# Side chains at an antibody interface with biotin carboxyl carrier protein

Our target is the biotin carboxyl carrier protein of acetyl-CoA carboxylase, from a bacterium of the Bacteroidota/Chlorobiota group. The binder is an antibody Fv, a pair of heavy and light variable domains.

Here is the target sequence: MEEKAKKPRFKSITVDETTYKTYTTKKFDERKPWEPDNPFKMVTFIPGTILKIFVKEGQEVKKGDTLLILEAMKMENEILAEINAKVKKIHAKVGDKIPKDYLFIEFE

And here is the starting Fv: VH: QVQLVQSGAEVKKPGASVKVSCKAFGYTFTSSVIHWVRQAPGQGLEWVGWIYPKSGRTNYAQKFQGRVTMTRDTSISTAYMELSRLRSDDTAVYYCARDDLSHPDKVIWGQGTMVTVSS VL: DIQMTQSPSSVSASVGDRVTIACRASESVYDSLNWYQQRPGKAPQLLIYAASKLASGVPSRFSGSGSGTDFTLTINSLQPEDFATYYCQQEDGPTATFGGGTKLEIK

Here is the predicted structure of the unmutated complex.
Amino acid sequence: MEEKAKKPRFKSITVDETTYKTYTTKKFDERKPWEPDNPFKMVTFIPGTILKIFVKEGQEVKKGDTLLILEAMKMENEILAEINAKVKKIHAKVGDKIPKDYLFIEFE
Amino acid sequence: QVQLVQSGAEVKKPGASVKVSCKAFGYTFTSSVIHWVRQAPGQGLEWVGWIYPKSGRTNYAQKFQGRVTMTRDTSISTAYMELSRLRSDDTAVYYCARDDLSHPDKVIWGQGTMVTVSS
Amino acid sequence: DIQMTQSPSSVSASVGDRVTIACRASESVYDSLNWYQQRPGKAPQLLIYAASKLASGVPSRFSGSGSGTDFTLTINSLQPEDFATYYCQQEDGPTATFGGGTKLEIK
Repeated sequence: MEEKAKKPRFKSITVDETTYKTYTTKKFDERKPWEPDNPFKMVTFIPGTILKIFVKEGQEVKKGDTLLILEAMKMENEILAEINAKVKKIHAKVGDKIPKDYLFIEFE
Repeated sequence: QVQLVQSGAEVKKPGASVKVSCKAFGYTFTSSVIHWVRQAPGQGLEWVGWIYPKSGRTNYAQKFQGRVTMTRDTSISTAYMELSRLRSDDTAVYYCARDDLSHPDKVIWGQGTMVTVSS
Repeated sequence: DIQMTQSPSSVSASVGDRVTIACRASESVYDSLNWYQQRPGKAPQLLIYAASKLASGVPSRFSGSGSGTDFTLTINSLQPEDFATYYCQQEDGPTATFGGGTKLEIK
């Protein structure tokens, strides 16, 4: 496909647009850095209902692979993998109504 | 009202390819998953794969990897399944089925397409 | 791939009987399990989805139960039209798998 993988309307646009920022730590600062754009943790930007999950825990995925379909505002929203990774944990089931800012998939 | 209409029966020789079509009526083609399922004479149901017409994303049963290609043409609301390097044990009725993701209590099946592979 | 095992492969029963059909998954499919009925020469028809929910238009004599790996379809008070083949189908994750089927025959 000539068109590069579109940012998923649901998460790519939302996650890429977050204002999370990593603070520069001072030398010997033991506080963990803030990781606002962690591609291994996918969170929702908008509430919705899980309609279908196309992946399982332990599955290898490639950038652009469809992970799940989320219904929001009466529209089906395709949620795509943003990286090549292995699915570590899926925190949602088909039929779940999930809120904004919910961690629904972790990768490793 | 909602309906899937498949192409007609095919007779093929071993080694050939077949492409079955599945035209959708009465719903938004891009808002559903289309499954392909086959059934050899006297045998059980066998899942071949699905396509999500909105994106063209597919997944296939491992048995068919490398021999099956599922495509769609959203301008005419039609899904396709192509199976290559046919052999006699590919003789089956091939069904398309619509999985309405918002209404999981309903699955609509096409009428089936008989594909016969014989020398 | 997830393996689905149905038992029995066939059942003989009389009108009015209660029949149960079992389906076992090789790993948890949670409640992502459907049951289909297929009459000879016809396309399959959805009976049960999400392990226990009746599909549209299905009579209440059909019921499904189970979760995880073990599932049961129950038909109470068999009717003549219930003599058909029954399939379970898992749809958890990227693929789907049908069980081998259970043929329900008139005794």

The site is a surface of strands and loops. At the outset, the heavy chain meets target Phe54, Thr66 and Ile69, along with the acidic Glu76 and Glu78, while the light chain reaches target Lys52, Phe54, Val55 and Lys56. Numbering runs sequentially along each chain.

None of these antibodies has been made or assayed, so the structures and binding effects are all predictions. We compare each mutant with the baseline, meaning the best design up to that point.

## 1. Light S32Y

We begin in CDR-L1 with light S32Y, which gives a far better predicted binder. The serine has no steady partner, whereas the tyrosine rests against target Val94 and hydrogen-bonds to its backbone. The longer side chain probably spans a gap that serine cannot. The pose also shifts, bringing light Ile2 against target Lys56 and taking light Pro94 off target Phe54. This mutant becomes the baseline.

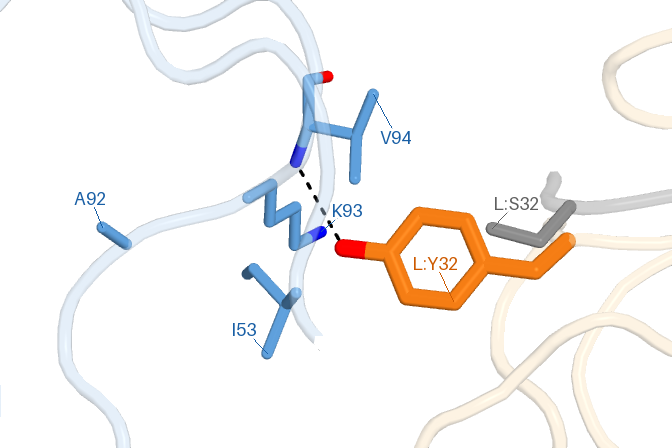
Light S32Y, with the old side chain in gray, the new one in orange, and target Ile53, Ala92, Lys93 and Val94 in blue. Here and below, any dashes link polar atoms that lie close in one sampled model; a bond that most other predictions lack is treated as absent in the text.

## 2. Heavy Y52L

With heavy Y52L, in CDR-H2, the modelled interface improves. The tyrosine lies against target Ile69 and Glu78 and hydrogen-bonds to Glu76; leucine keeps the Glu78 contact and otherwise turns to target Phe54 and Thr66. Target Glu76 is taken up by heavy Ser31 and heavy Leu101, the latter leaving target Leu51 and Lys52. A compact, branched side chain seems to suit this spot, with neighbours making up for the lost hydrogen bond. We carry the leucine forward.

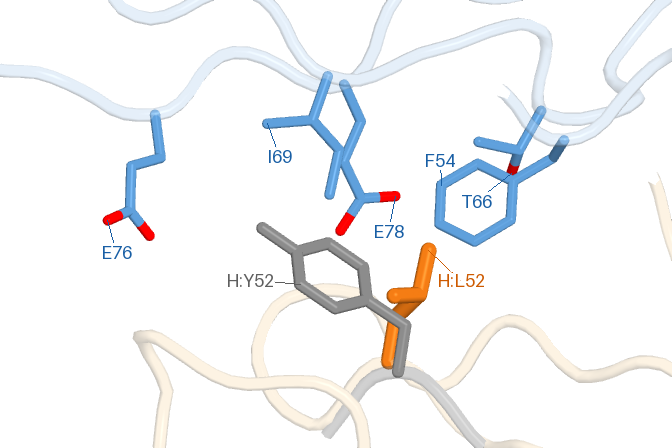
Heavy Y52L among target Phe54, Thr66, Ile69, Glu76 and Glu78.

## 3. Heavy R57M

Heavy R57M, in the same loop, leaves predicted binding about the same. Arginine offers a salt bridge to target Glu78, a hydrogen bond to the Gly64 backbone and contact with Leu80. Methionine settles instead against target Asp65 and Thr66. Elsewhere, heavy Val33 gains target Phe54, for instance, while light Ile2 loses target Lys56. The gains and losses appear to cancel, and the baseline keeps its arginine.

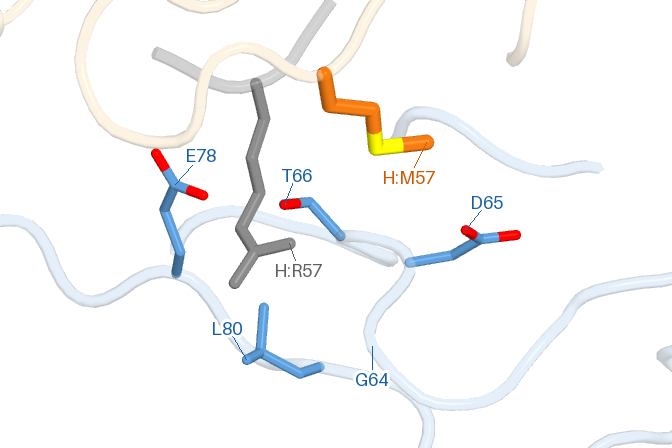
Heavy R57M with target Gly64, Asp65, Thr66, Glu78 and Leu80.

## 4. Light D92F

Over in CDR-L3, light D92F makes a poorer predicted binder. Aspartate both lies against target Lys56 and pairs with its charge. Phenylalanine still touches the lysine but cannot form the salt bridge, and light Ile2 loses its contact with that lysine too. The likely cost is a polar interaction given up with nothing in return. We set this mutant aside.

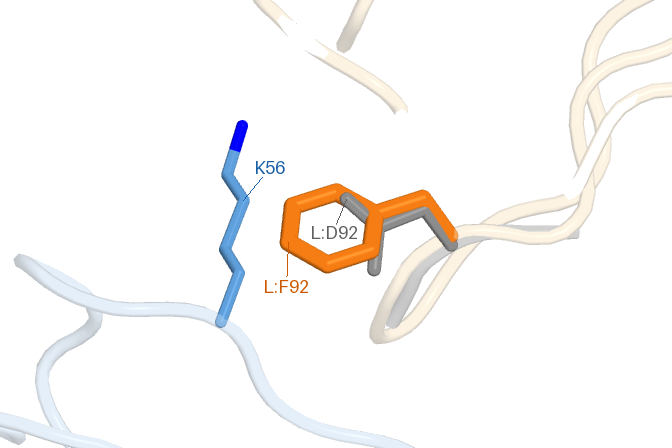
Light D92F beside target Lys56.

## 5. Light S28K

The modelled interface is essentially unchanged by light S28K, in CDR-L1. Serine hydrogen-bonds to target Lys56 through its own backbone, and the new lysine only grazes that residue. Apparently that bond contributes little, and the added positive charge is tolerated here. The baseline stays as it is.

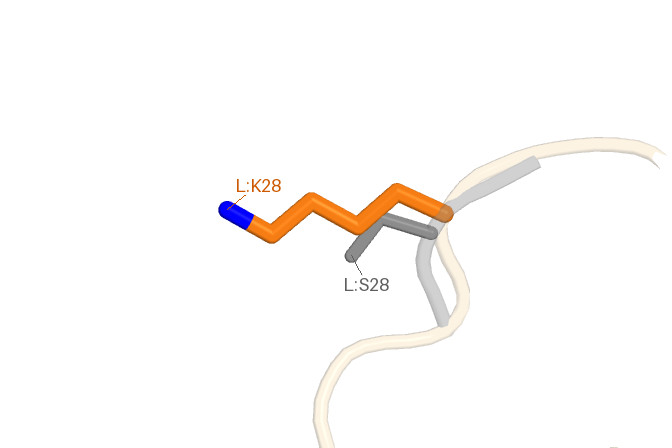
Light S28K, with no target residue close enough to be drawn.

## 6. Light D92Y

Back in CDR-L3, light D92Y yields a better predicted binder. Like phenylalanine, tyrosine lies against target Lys56 without the salt bridge, and light Ile2 again loses that lysine. But tyrosine also hydrogen-bonds to the backbone of target Glu57, and heavy Val33 regains target Phe54. Since the two aromatic residues differ only by a hydroxyl, the new hydrogen bond is the likeliest reason for their opposite outcomes. Light Tyr92 joins the baseline.

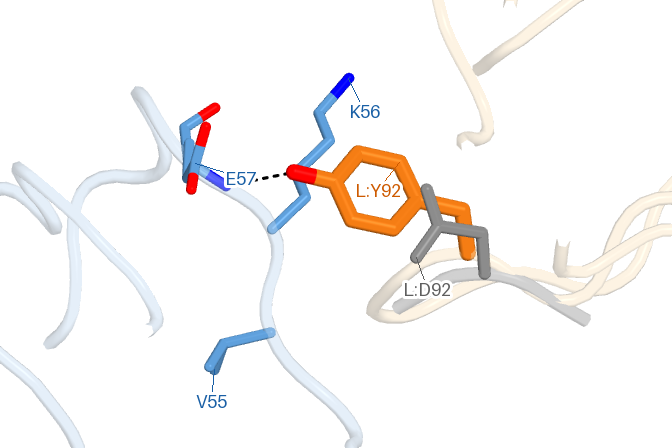
Light D92Y alongside target Val55, Lys56 and Glu57.

## 7. Heavy L52M

When CDR-H2 takes heavy L52M, the modelled interface deteriorates. Methionine touches the same target residues as leucine: Phe54, Thr66 and Glu78. Nearby, heavy Ser31 loses its hydrogen bond to target Glu76, while heavy Leu101 gains target Lys52. The direct contacts do not explain the result, though that lost bond or the cost of ordering a more flexible side chain may contribute. Leucine stays.

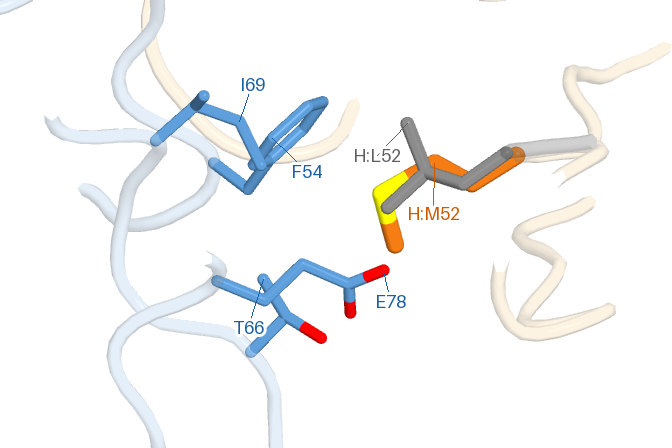
Heavy L52M with target Phe54, Thr66, Ile69 and Glu78.

## 8. Heavy L101K

Heavy L101K, in CDR-H3, is a far poorer predicted binder. Leucine sits against target Ile69 and Glu76, and with lysine the antibody can no longer be placed reliably on the target. You might expect lysine to pair with the glutamate, but it would also bring a charge up to the nonpolar isoleucine. Stripping water from a charge is costly, which may be the trouble here. We keep the leucine.

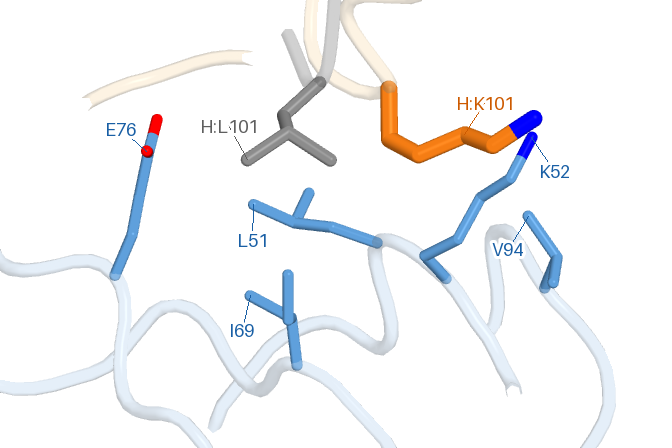
Heavy L101K laid onto the baseline pose, with target Leu51, Lys52, Ile69, Glu76 and Val94.

## 9. Light P94N

Next is light P94N, in CDR-L3, and the modelled interface deteriorates sharply. Proline nestles against target Val55, Lys56 and Gln59. Asparagine exchanges those contacts for a hydrogen bond between its backbone and that of target Phe54. Proline's ring restricts the backbone as well as supplying a nonpolar surface, so the mutant plausibly loses both loop shape and fit. The baseline retains proline.

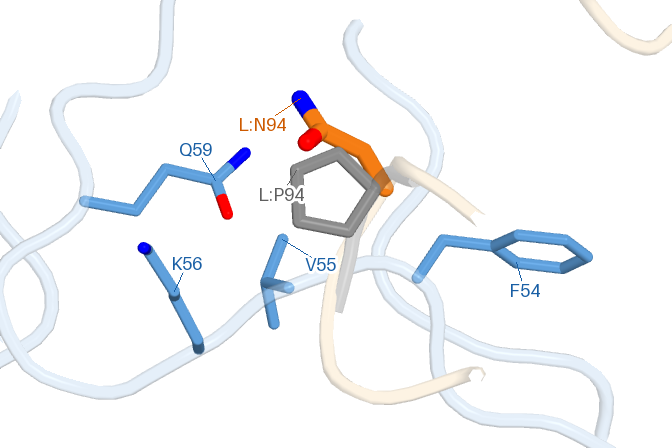
Light P94N near target Phe54, Val55, Lys56 and Gln59.

## 10. Light D31L

A much poorer predicted binder comes from light D31L, in CDR-L1. Aspartate forms a salt bridge with target Lys93; the leucine mutant has no dependable pose from which to read contacts. Leucine is branched much like aspartate but uncharged, which suggests that the charge pairing matters here. Aspartate remains.

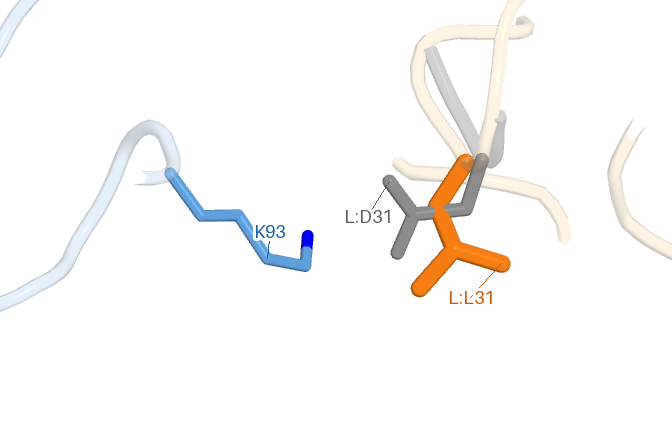
Light D31L superimposed on the baseline pose, beside target Lys93.

## 11. Light Y32W

One residue along, light Y32W makes the modelled interface deteriorate severely. Tyrosine touches target Val94 and bonds to its backbone, but with tryptophan the arrangement of the complex becomes uncertain. Being aromatic is evidently not enough. The larger ring system may not fit, and it has no hydroxyl to reproduce tyrosine's bond. We stay with tyrosine.

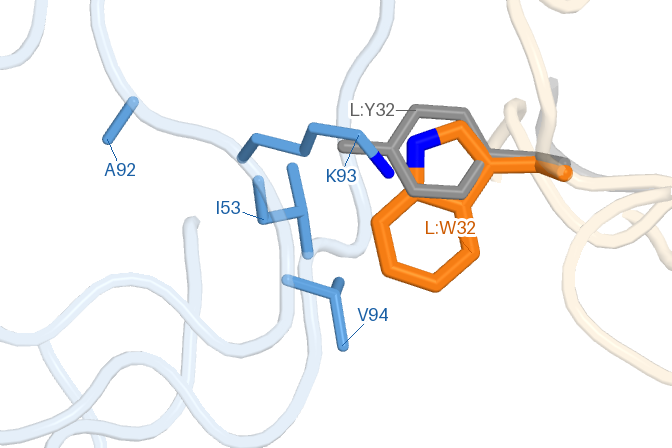
Light Y32W laid onto the baseline pose, with target Ile53, Ala92, Lys93 and Val94.

## 12. Heavy D99L

In CDR-H3, heavy D99L produces a far poorer predicted binder. Aspartate makes a salt bridge with target Lys52, while leucine finds no lasting partner. The effects spread: heavy Ser31, Leu52 and Leu101 lose their contacts with target Glu76, Glu78 and Ile69, respectively. New contacts, such as heavy Ser102 against target Leu51, do not compensate. The salt bridge may therefore help to position the heavy chain as a whole, and the baseline keeps it.

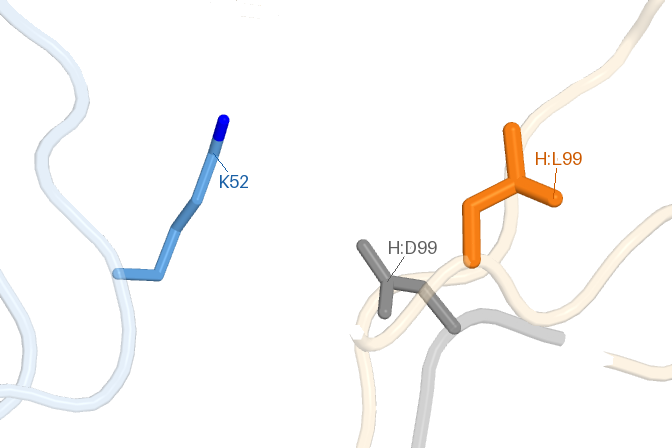
Heavy D99L next to target Lys52.

## 13. Light Y92E

The modelled interface deteriorates greatly with light Y92E, in CDR-L3. Tyrosine lies along target Lys56 and bonds to the Glu57 backbone, whereas the glutamate mutant has no trustworthy placement. Recall that aspartate here does form a salt bridge with that lysine, so negative charge alone cannot explain the outcome. Perhaps the longer glutamate puts its charge in an awkward place while also giving up tyrosine's contacts. The substitution is dropped.

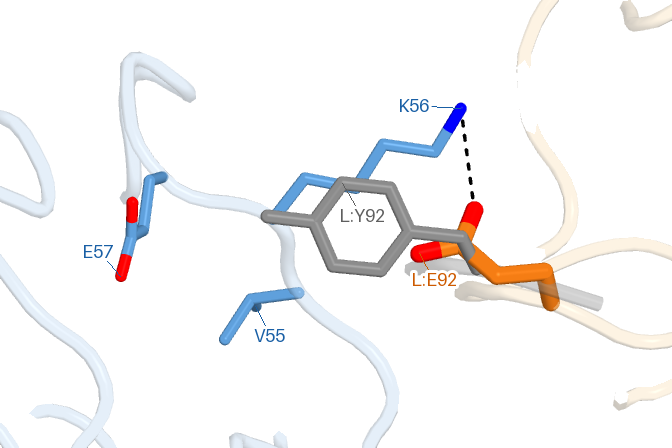
Light Y92E overlaid on the baseline pose, with target Val55, Lys56 and Glu57.

## 14. Heavy V33I

Heavy V33I, in CDR-H1, is neither a better nor a poorer predicted binder. Valine touches target Phe54, and isoleucine, one carbon larger, keeps that contact and also reaches target Lys52. There seems to be room for the extra carbon, but an added contact need not bring a benefit. Valine remains in the baseline.

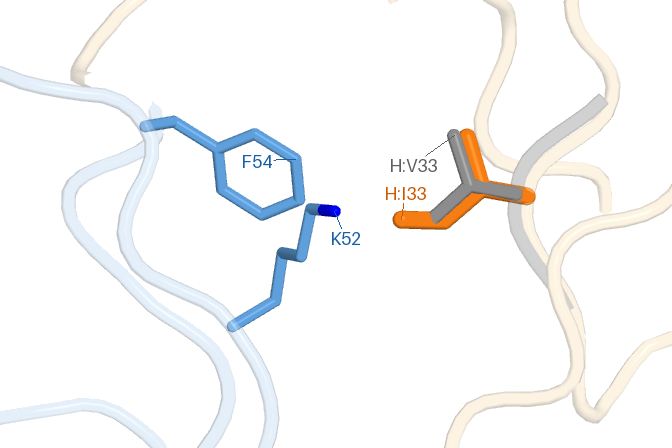
Heavy V33I with target Lys52 and Phe54.

## 15. Heavy S55Q

Returning to CDR-H2, we find that heavy S55Q is a much poorer predicted binder. Serine hydrogen-bonds to target Glu78, while glutamine merely leans against it. Both side chains can donate a hydrogen bond, so the difference is probably one of geometry, with glutamine too long to put its donor where serine's hydroxyl sits. We hold on to serine.

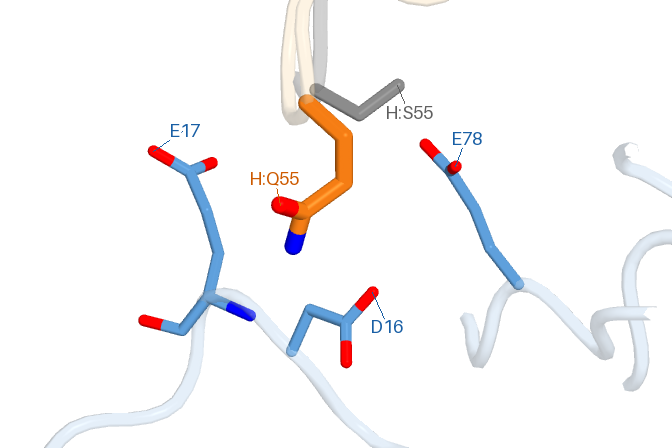
Heavy S55Q with target Asp16, Glu17 and Glu78.

## 16. Light P94F

With light P94F, in CDR-L3, the modelled interface deteriorates steeply. Proline's fit against target Val55, Lys56 and Gln59 gives way to a complex with no well-defined pose. A large nonpolar replacement thus fares badly, just as the polar asparagine does, which points to proline's compact shape and backbone constraint. The baseline is unchanged.

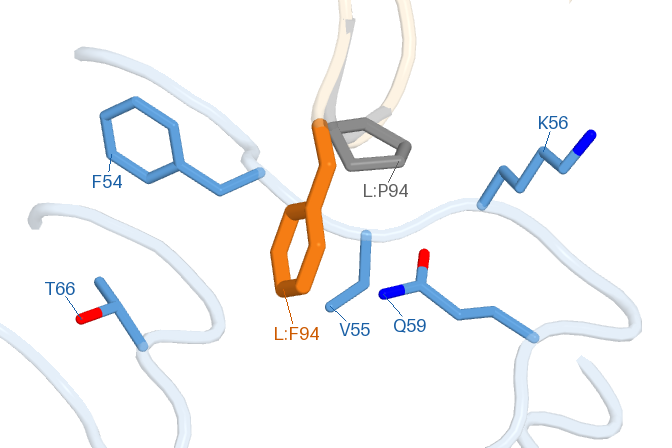
Light P94F laid onto the baseline pose, among target Phe54, Val55, Lys56, Gln59 and Thr66.

## 17. Light Y32N

Light Y32N, in CDR-L1, gives a poorer predicted binder. Tyrosine's contact and hydrogen bond with target Val94 disappear, and asparagine, like the original serine, engages nothing consistently. Taken with the tryptophan mutant, this suggests that the position needs a polar tip at just the reach that tyrosine provides. Tyrosine is retained.

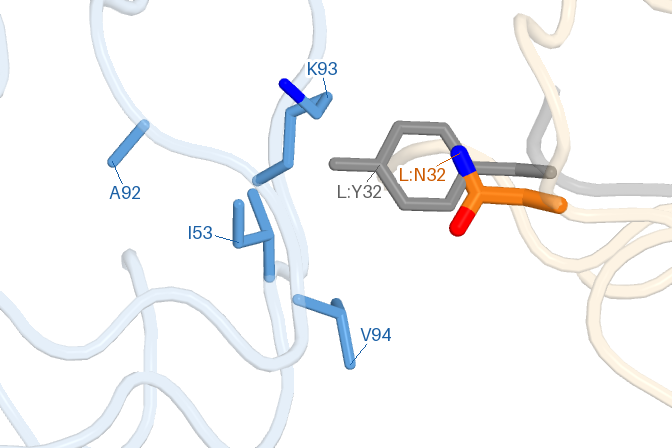
Light Y32N near target Ile53, Ala92, Lys93 and Val94.

## 18. Light G93S

The CDR-L3 substitution light G93S results in a far poorer predicted binder. Glycine only brushes target Ile53, Phe54, Val55 and Lys56, yet the serine mutant cannot be positioned with any certainty. Such faint contacts do not explain so large an effect. There may be no room for a side chain, or the loop may need backbone angles that favor glycine. We keep the glycine.

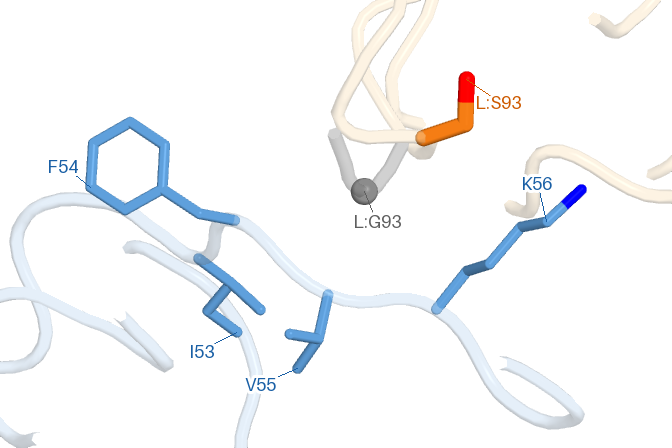
Light G93S superimposed on the baseline pose, with target Ile53, Phe54, Val55 and Lys56.

## The final design and what the target wants

The best design of the series carries heavy Y52L and light S32Y/D92Y. It is a far better predicted binder than the start, and its interface is modelled with confidence.

Here is its sequence: VH: QVQLVQSGAEVKKPGASVKVSCKAFGYTFTSSVIHWVRQAPGQGLEWVGWILPKSGRTNYAQKFQGRVTMTRDTSISTAYMELSRLRSDDTAVYYCARDDLSHPDKVIWGQGTMVTVSS VL: DIQMTQSPSSVSASVGDRVTIACRASESVYDYLNWYQQRPGKAPQLLIYAASKLASGVPSRFSGSGSGTDFTLTINSLQPEDFATYYCQQEYGPTATFGGGTKLEIK

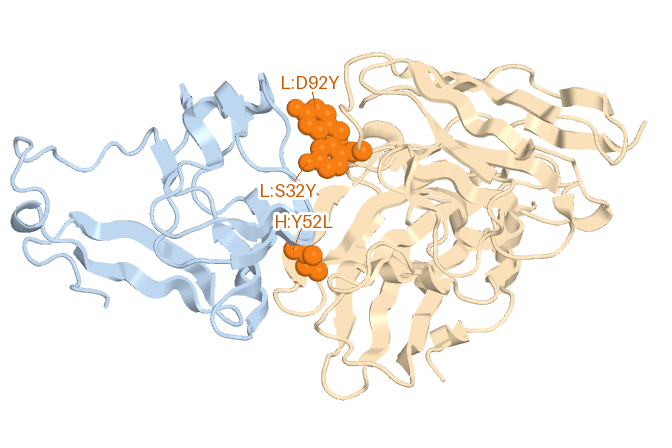
The whole final complex, with the target in pale blue, the binder in pale orange, and the side chains of heavy Y52L and light S32Y/D92Y as orange spheres.

So what does this target want? On the light chain, the predictions favor tyrosines at positions 32 and 92, which rest against the target and hydrogen-bond to its backbone at Val94 and Glu57, respectively. They also favor acidic partners for target Lys93 and Lys52, supplied by light Asp31 and heavy Asp99, and a CDR-L3 that keeps light Gly93 and Pro94.

On the heavy chain, they favor leucine at position 52, against target Phe54 and Thr66, and at 101, against target Ile69, with a short hydrogen-bond donor, serine, at 55 for target Glu78. Heavy 33, heavy 57 and light 28 each tolerate the one alternative tried.

The changes to avoid, by these predictions, are replacing those aspartates with nonpolar residues, putting a positive charge at heavy 101, and enlarging heavy 55 or light 93. Even chemically similar residues deserve caution: tryptophan at light 32, phenylalanine at light 92 and methionine at heavy 52 all make poorer predicted binders than the residues they resemble.